The target is glutathione-dependent dehydroascorbate reductase from Mesangiospermae.

Target sequence: MEDLKLHGFWYSPFTMRVVWTLKLKGLAYENIEEDRYNKSPQLLEYNPVHKKTPVLVHGGKPICESMIIVQYIDELWPQNPLVPHDPYDRAQARFWVAYSEQLVPALPALLQSTSAEEKEKAVQKAWENFKVLEDHWFADKRKFFGGDKINIADIAIGSLFAFFVTIEDIKQVKVLVAERFPLLHLWFDNFKNAPVIKESFPDRD

Starting minibinder sequence: SPISRYNLRFLEFAIRKLLPKEEADKAVKKLKERSAKGEYDLLRELAVKAKIKYFVDEDDKEEVARARREALEAIAKVAQ

Modelled complex:
């Protein structure tokens, strides 16, 4: 009926952003699980520039880039908005969405690390960005960046923190350390336990 | 403590991706039996090995091959 198809990897943080958004909006969609080792011809046709998931196909038209897709969905289904109405609040949310890109290089750096020295270096690089979040994200001790409700900044950053949980499990390393980043840790607990989010969030043993 | 639903899901996902259907069905049945018996530490260890294959750089052919071998070894232990 809505003719929404999502090409993704169920375990990808960037696909998670779109899945959470669709579920927060109560939207039905067809899930098309891609294979990162054998990408479909459809995926390559829909996103020829980057050749990556996620791709949302709406009425046969592809929308690429996870945070572009999230905002596209929010615009078309504006109930319970994820993008703030106030232009200044919207600019601030978008600033932190853009800032989340600074976290991304730590992901492959940790995953590809083989020595204790490489691992330590990758963790310290992630911590430089965590300190920025700790110092500037929670000025008024809000539950989420969006206040009482999740907004696009929570989704962008929360997906990357879900992935850090997976990395900690694989590499046997502590990245989010509550003693160092108590406000960020508190925000993360709020986010991972939020309705809808918690249903698909990577839980730990 | 019980194995997470995420690690269980990932182990089943890896089994179904790496084994032919008949072998995968048998291994998934054994996985569920082991989980019901409370073999959580073993299954968590094996789930981690199965996950690694899907997070290595796909352009690093040596790591892809190594991670695939380790995932298959983990799956074989589940199926025992």
């Amino acid at each position: 009926m809505e003719d929404l198809k999502l090409h993704g990897f169920w375990y990808s943080p960037f696909t998670m952003r779109v899945v959470w958004t669709l579920k927060l909006k109560g939207l039905a969609y067809e899930n098309i699980e891609e294979d990162r080792y054998n990408k479909s011809p459809q995926l390559l046709e829909y996103n020829p520039v980057h050749k990556k998931t996620p791709v949302l196909v709406h009425g046969g038209k592809p929308i690429c880039e996870s945070m572009i897709i999230v905002q596209y969905i929010d615009e078309l289904w504006p109930q319970n908005p994820l993008v703030p109405h106030d232009p200044y609040d919207r600019a601030q949310a978008r600033f932190w969405v853009a800032y989340s890109e600074q976290l991304v290089p730590a992901l492959p750096a940790l995953l590809q690390s083989t020595s204790a020295e490489e691992k330590e270096k990758a963790v310290q690089k992630a911590w430089e960005n965590f300190k920025v979040l700790e110092d500037h994200w929670f000025a008024d001790k809000r539950k989420f960046f969006g206040g009482d409700k999740i907004n696009i900044a929570d989704i962008a950053i929360g997906s990357l923190f879900a992935f850090f949980v997976t990395i900690e499990d694989i590499k046997q390393v502590k990245v989010l350390v509550a003693e160092r980043f108590p406000l960020l840790h508190l925000w993360f607990d709020n986010f991972k336990n939020a309705p809808v989010i918690k249903e698909s969030f990577p839980d730990r043993d | 403590s019980p194995i997470s639903r995420y690690n269980l899901r990932f182990l089943e996902f890896a089994i179904r991706k790496l084994l032919p259907k008949e072998e995968a069905d048998k291994a998934v049945k054994k996985l569920k039996e082991r989980s019901a018996k409370g073999e959580y530490d073993l299954l968590r260890e094996l789930a981690v090995k199965a996950k690694i294959k899907y997070f290595v750089d796909e352009d690093d052919k040596e790591e892809v091959a190594r991670a695939r071998r380790e995932a298959l070894e983990a799956i074989a232990k589940v199926a025992q």

Every structure and every statement about binding here comes from computation, not from experiment.

## Variant 1

Q: What does P2H+Y54M, in the binder's opening loop and helix 3, do to the starting design?

A: It is predicted to be harmful. Position 2 only grazes target D205 either way. M54 keeps the backbone hydrogen bond to target R36 but loses the tyrosine's packing against target Y11. That lost aromatic contact may be the cost, though neither substitution is tested alone. The starting design remains the running best.

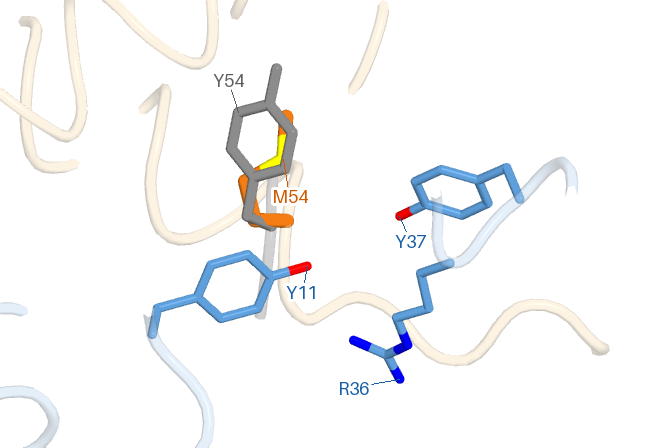
Y54M beside target Y11, R36 and Y37, with the old side chain gray, the new one orange and target residues blue. The close-ups each come from a single predicted structure, whose polar contacts are dashed; some don't hold up in repeat predictions, and the text doesn't count them.

## Variant 2

Q: How does N7R, in helix 1, fare?

A: The variant is a far poorer predicted binder and is dropped. Binder N7 hydrogen-bonds to target D205, whereas the arginine version cannot be placed reliably on the target. Arginine might seem a natural partner for aspartate, but its bulk may not fit this starting arrangement.

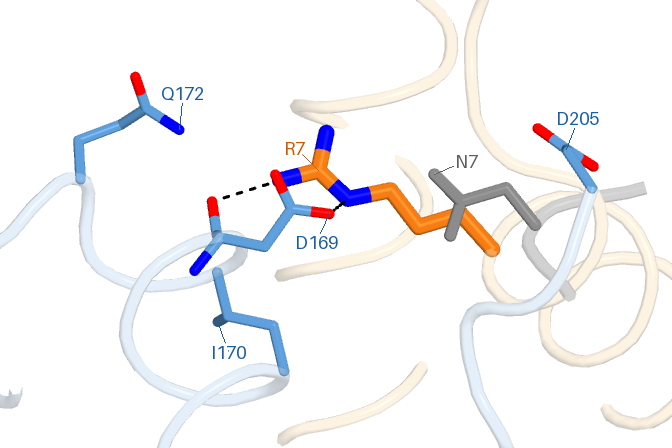
N7R with target D169, I170, Q172 and D205.

## Variant 3

Q: What follows from R5Q, also in helix 1?

A: This substitution is predicted to be helpful and joins the running best. Binder R5 has a salt bridge and packing with target D203, plus a hydrogen bond to the target K198 backbone. Q5 keeps only the backbone hydrogen bond to D203. Meanwhile, binder Y54 and V56 gain backbone hydrogen bonds to target Y37. The local losses do not explain the improvement, but a shift in how the binder sits might.

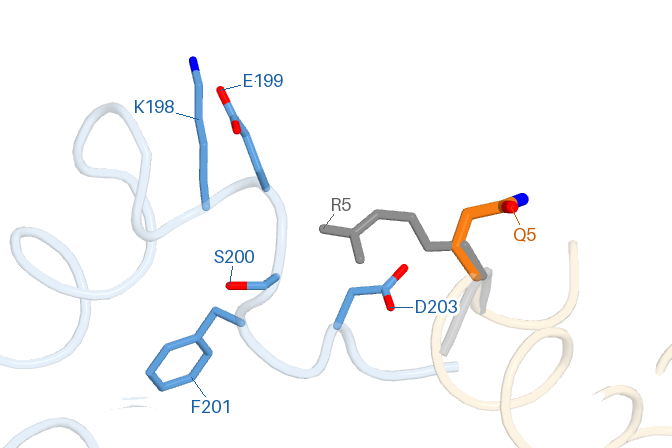
R5Q with target K198, E199, S200, F201 and D203.

## Variant 4

Q: What happens with I3R+F10Y+K17H+R44F, spanning the opening loop and helices 1 and 3?

A: The set is predicted to be very harmful and is discarded. No dependable bound structure emerges. In the running best, binder I3 is marginal, F10 lies against target W10 and Y11, and K17 and R44 form salt bridges with target D35 and D205. Removing two charge partners for these aspartates is a plausible cause, but the blame cannot be divided.

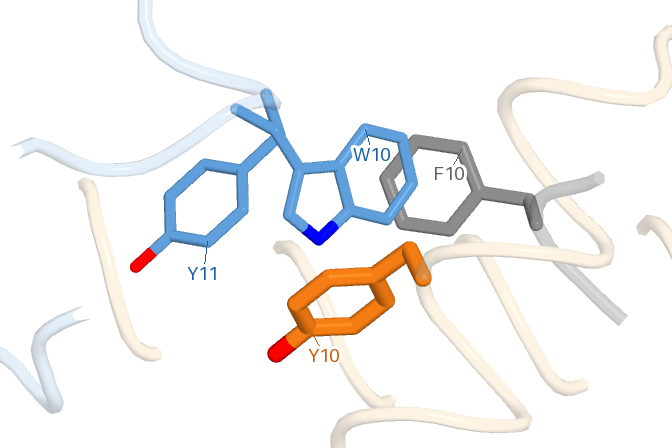
F10Y with target W10 and Y11.

## Variant 5

Q: How does the binder respond to K51Y+K53L in helix 3?

A: It becomes a better predicted binder, and both substitutions carry forward. Binder K51 pairs with target D169 and touches I170. Y51 gives up the salt bridge and packs against target L111, F163, T166 and I170, a largely nonpolar patch that probably favors an uncharged side chain. L53 keeps the backbone hydrogen bond to target Y37, packs against that residue and adds a backbone bond to R36.

Helix 1 also finds new partners. Binder S4 moves its hydrogen bonds from target D205 to D169, and binder N7 gains one to the target T166 backbone.

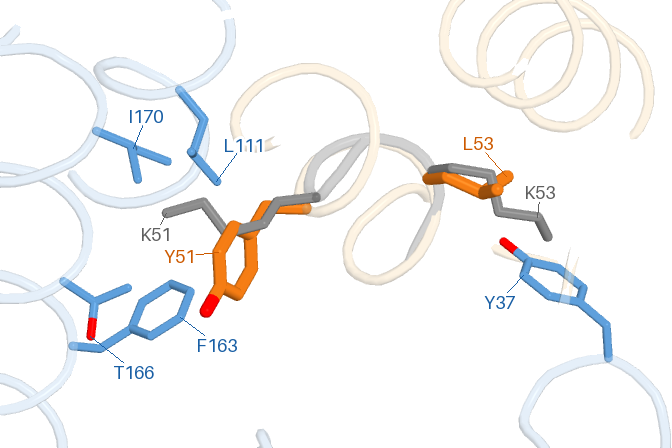
K51Y+K53L with target Y37, L111, F163, T166 and I170, the old binder laid onto the new pose.

## Variant 6

Q: What is the effect of R9Y+F10W+V48I+F55M, across helices 1 and 3?

A: Predicted to be harmful, this combination is left behind. Binder Y9 loses the arginine's packing on target W10, while tryptophan at binder position 10 still meets target W10 and Y11. I48 reaches target K171 as well as I170, and M55 adds target L107, P108 and L111 to the existing F163 contact. The loss at position 9 may matter, and wider contact evidently does not guarantee a better prediction.

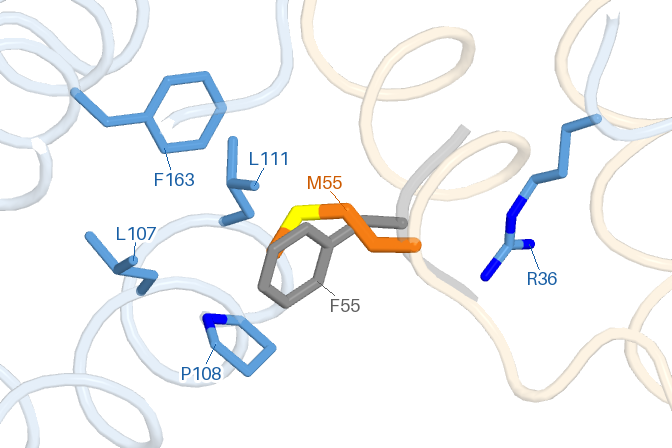
F55M with target R36, L107, P108, L111 and F163.

## Variant 7

Q: Where does I3K+R9Y+V48M+R68Q, reaching from the opening loop to helix 4, lead?

A: The result is a much poorer predicted binder, which is not kept. Its position on the target is uncertain, so no new contacts can be read. Binder I3 and R68 are peripheral beforehand, while R9 rests on target W10 and V48 on target I170. R9Y has now appeared in two setbacks, which raises suspicion without isolating it.

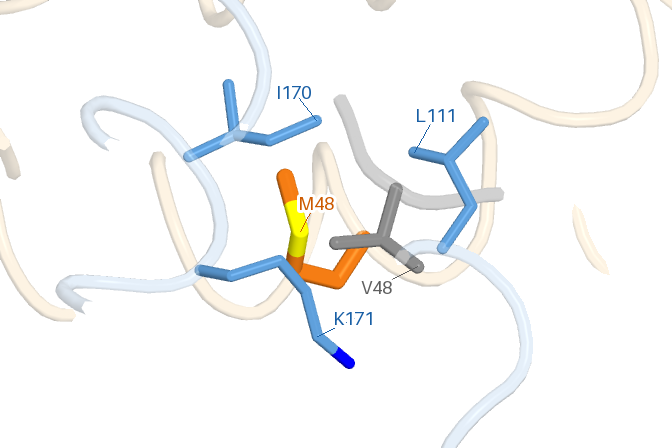
V48M with target L111, I170 and K171, the variant laid onto the earlier design's pose.

## Variant 8

Q: What does I3Y+N7S do around the start of helix 1?

A: The pair is predicted to be harmful, leaving the running best unchanged. Position 3 stays at the fringe. Binder N7 hydrogen-bonds to target D169 and the T166 backbone and packs on I170, but S7 only brushes D169. Binder S4 loses its bonds to D169 too, although V48 gains contact with target K171. Serine is probably too short to do the amide's work.

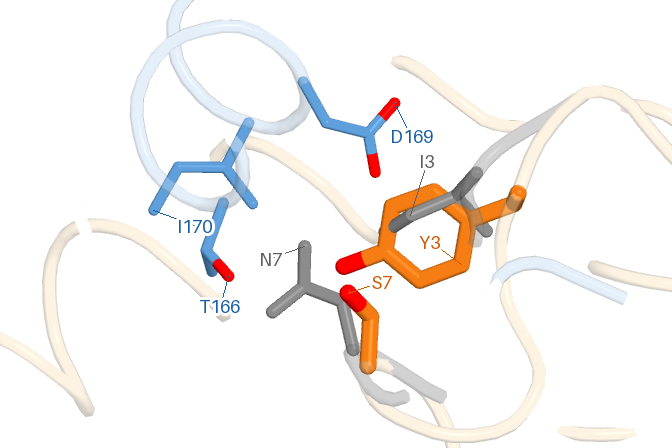
N7S and I3Y with target T166, D169 and I170.

## Variant 9

Q: How do the helix 1 neighbors Q5K+Y6W perform?

A: They are predicted to be harmless, with no real gain, and are not adopted. Position 5 remains in faint contact with the target's acidic tail. Like the tyrosine, binder W6 packs on target W10 and P202. It trades target T166 and a backbone hydrogen bond with D203 for target Y11 and M16, suggesting room for either aromatic ring.

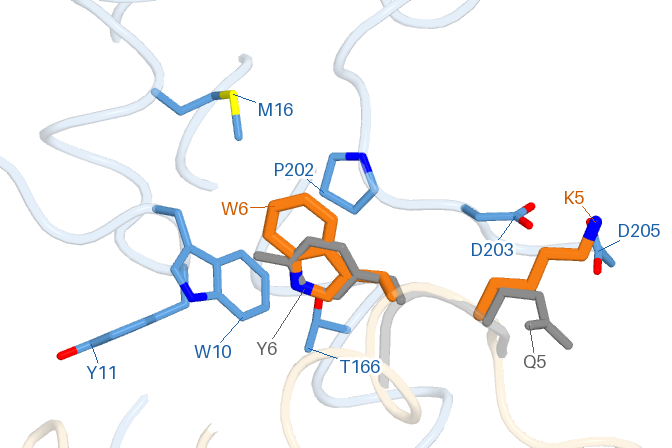
Y6W and Q5K with target W10, Y11, M16, T166, P202, D203 and D205.

## Variant 10

Q: What comes of N7K+I52L, in helices 1 and 3?

A: Predicted binding is about unchanged, so the running best stays. Binder K7 replaces the asparagine's hydrogen bonds with salt bridges to target D169 and D203, and still packs on I170. L52 adds target P108 to L111 and Q112. These gains may be offset as binder S4 loses its bonds to target D169 and binder Y51 leaves target F163. In this setting, position 7 can accommodate a positive charge.

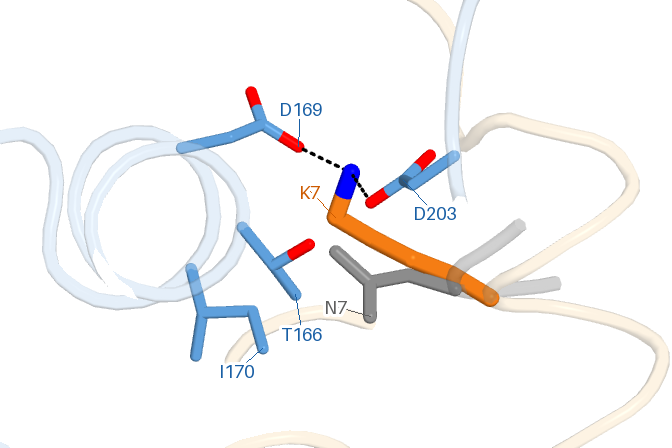
N7K with target T166, D169, I170 and D203.

## Variant 11

Q: What about Y6E+L53F+F55I+V56K, in helices 1 and 3 and the following loop?

A: This variant is a poorer predicted binder and is set aside. Binder E6 keeps only target P202, losing W10, T166 and the backbone bond with D203. F53 still packs on target Y37 but no longer hydrogen-bonds to it. I55 and K56 preserve their contacts with target F163 and R36, respectively. Elsewhere, the salt bridge from binder K17 to target D35 disappears. Swapping a well-packed ring for an acid near the acidic tail is one likely contributor.

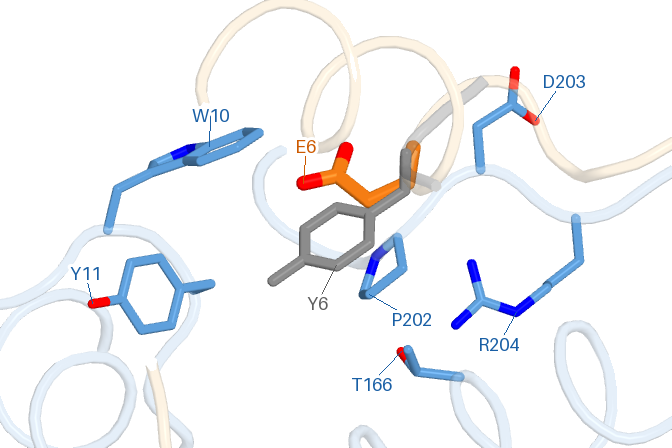
Y6E with target W10, Y11, T166, P202, D203 and R204.

## Variant 12

Q: What does I52V+E58Q, in helix 3 and the loop after it, change?

A: The pair is predicted to be harmless but is not retained. The smaller V52 still packs on target L111 and Q112. Neutral Q58 merely rests against target R36, where the glutamate forms salt bridges with R36 and K39. Binder K17 also loses its bridge to target D35. These charge pairs appear dispensable here.

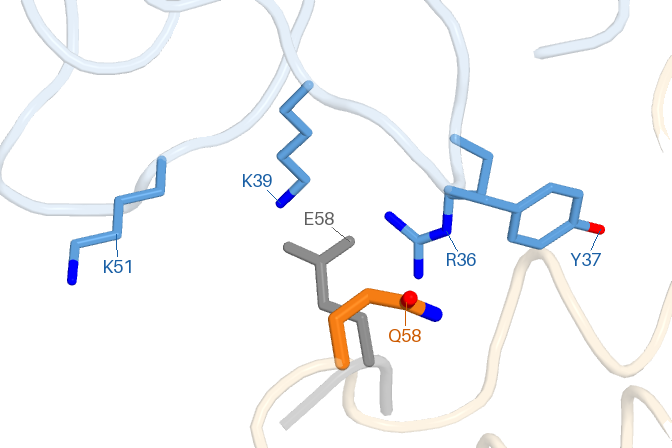
E58Q with target R36, Y37, K39 and K51.

## Variant 13

Q: How does I52V+R68E, in helices 3 and 4, compare?

A: It is neither a better nor a poorer predicted binder, and the running best stands. Binder V52 again holds target L111 and Q112, and binder Q5 gains packing on target D205. Binder R68 only skims target Y37, and E68 makes no lasting contact, which may be why reversing the charge matters so little.

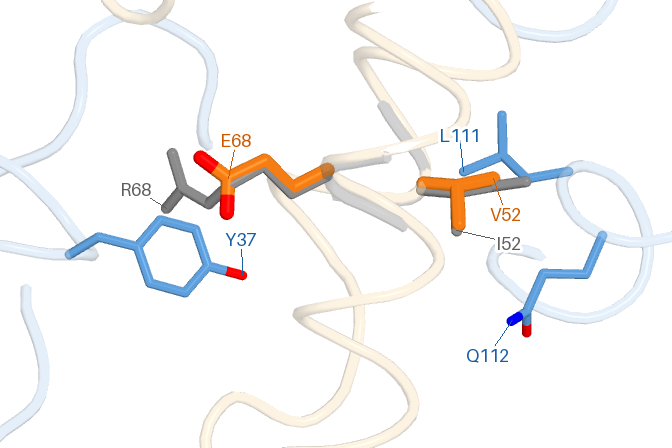
I52V+R68E with target Y37, L111 and Q112.

## Variant 14

Q: What results from Q5R+L11I+L19V+Y51N, in helix 1, the loop after it and helix 3?

A: Together they are predicted to be helpful, giving a new running best. Unlike the loosely engaged glutamine, binder R5 forms a salt bridge with target D203 and a hydrogen bond to the D205 backbone. Positions 11 and 19 have no stable target contact before or after. N51 gives up target F163 and T166, keeps L111 and I170, and hydrogen-bonds to target Y11.

Target Y11 also gains packing from binder Y6 and a hydrogen bond from N7, while losing binder F13 and Y54. This reorganization may contribute, though no substitution earns sole credit. Arginine returns to position 5 in changed surroundings, so its value may depend on context.

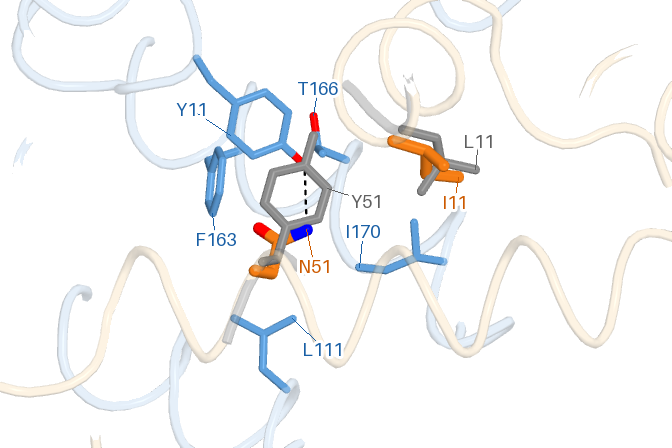
Y51N and L11I with target Y11, L111, F163, T166 and I170.

## Variant 15

Q: What happens under N7E+R9V+L53N+E58D, in helices 1 and 3 and the following loop?

A: These substitutions are predicted to be severely harmful and are rejected. No trustworthy complex is obtained. Beforehand, binder N7 hydrogen-bonds to target Y11, T166 and D169, R9 and L53 pack on target W10 and Y37 respectively, and E58 pairs with target R36 and K39. Repulsion between binder E7 and target D169 is one possible cause among several.

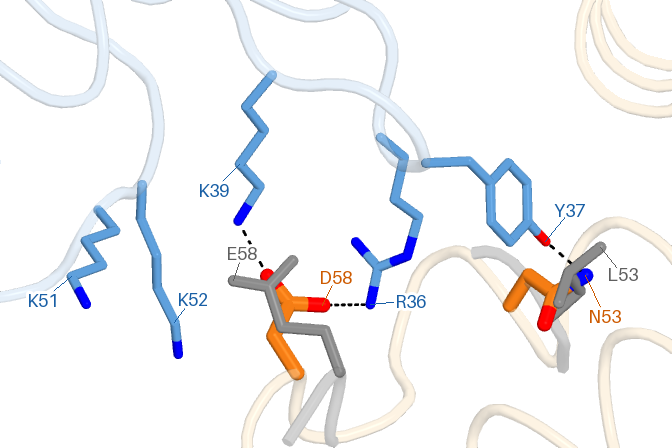
E58D and L53N with target R36, Y37, K39, K51 and K52.

## Variant 16

Q: How does V48G+Y54W+V56L+E58D, in helix 3 and the next loop, turn out?

A: The set is predicted to be harmless, and the running best is unchanged. Binder G48 gives up most of the valine's contact with target I170. W54 leaves target F9 but still packs on R36 and Y37. Both W54 and L56 keep their backbone hydrogen bonds to target R36, though binder L53 loses its bond to Y37. D58 preserves both salt bridges, making E58D an unlikely sole cause of the previous setback.

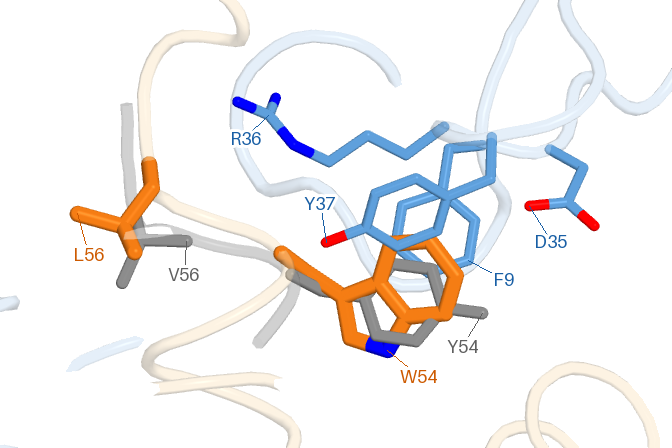
Y54W and V56L with target F9, D35, R36 and Y37.

## Variant 17

Q: What is the outcome of I3F+R5Q+F10I+L53P, in the opening loop and helices 1 and 3?

A: A poorer predicted binder results, and it is not carried forward. Position 3 remains marginal, and I10 still packs on target W10 and Y11. Q5 loses the salt bridge to target D203 but makes a backbone bond with R204. Binder Y6 and N7 both lose target Y11. P53 packs on target R36 and Y37 without leucine's backbone hydrogen bonds to them. Proline has no backbone NH to donate and can distort a helix, so it may share the blame.

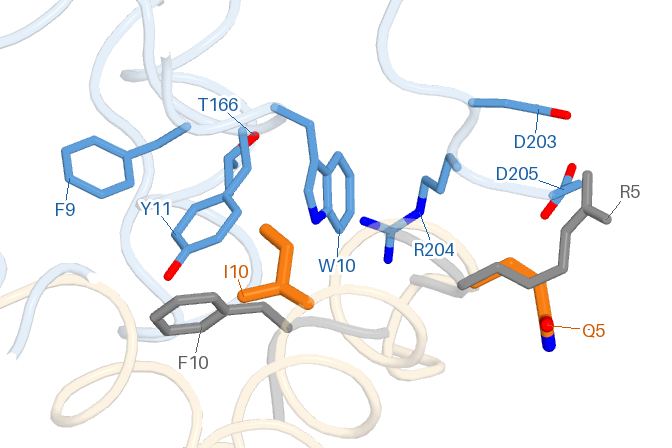
R5Q and F10I with target F9, W10, Y11, T166, D203, R204 and D205.

## What this target wants

The overall best is variant 14, a far better predicted binder than the start, with a confidently modelled interface. Its net substitutions are L11I+L19V+K51N+K53L.

Final sequence: SPISRYNLRFIEFAIRKLVPKEEADKAVKKLKERSAKGEYDLLRELAVKANILYFVDEDDKEEVARARREALEAIAKVAQ

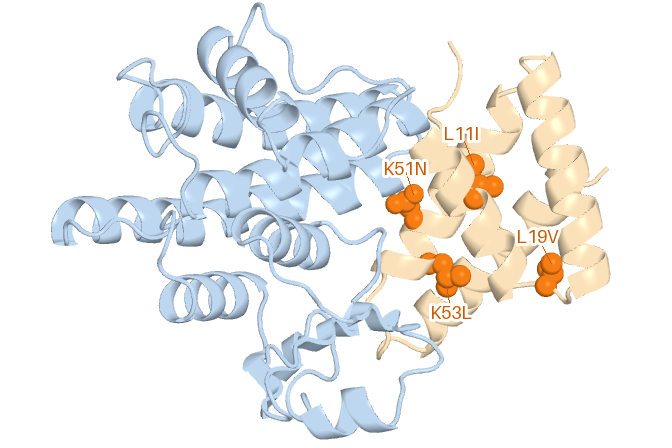
The final complex, with the target pale blue, the binder pale orange and side chains that differ from the start as orange spheres.

In binder helix 1, the predictions favor an aromatic at position 6 and packing from R9, F10 and F13 around target W10. They favor asparagine at 7, linking target Y11, T166 and D169, although lysine is tolerated in one variant. Binder S4, R5 and R44 supply polar or positive partners for target D169, D203 and D205, with the preference at 5 depending on context.

In helix 3, the predictions favor an uncharged residue at 51 against target L111 and I170, with asparagine also bonding to Y11. Nonpolar residues at 52 and 55 cover target L111 and F163. Leucine at 53 and an aromatic at 54 pack on target Y37, while the backbones of binder 53, 54 and 56 hydrogen-bond to target R36. Positions 58 and 68 appear forgiving.

The predictions argue against arginine at 7, at least in the starting design. They also disfavor variants with acids at 6 or 7, serine at 7, tyrosine at 9, proline at 53 or methionine at 54, though each of those appears only alongside other substitutions.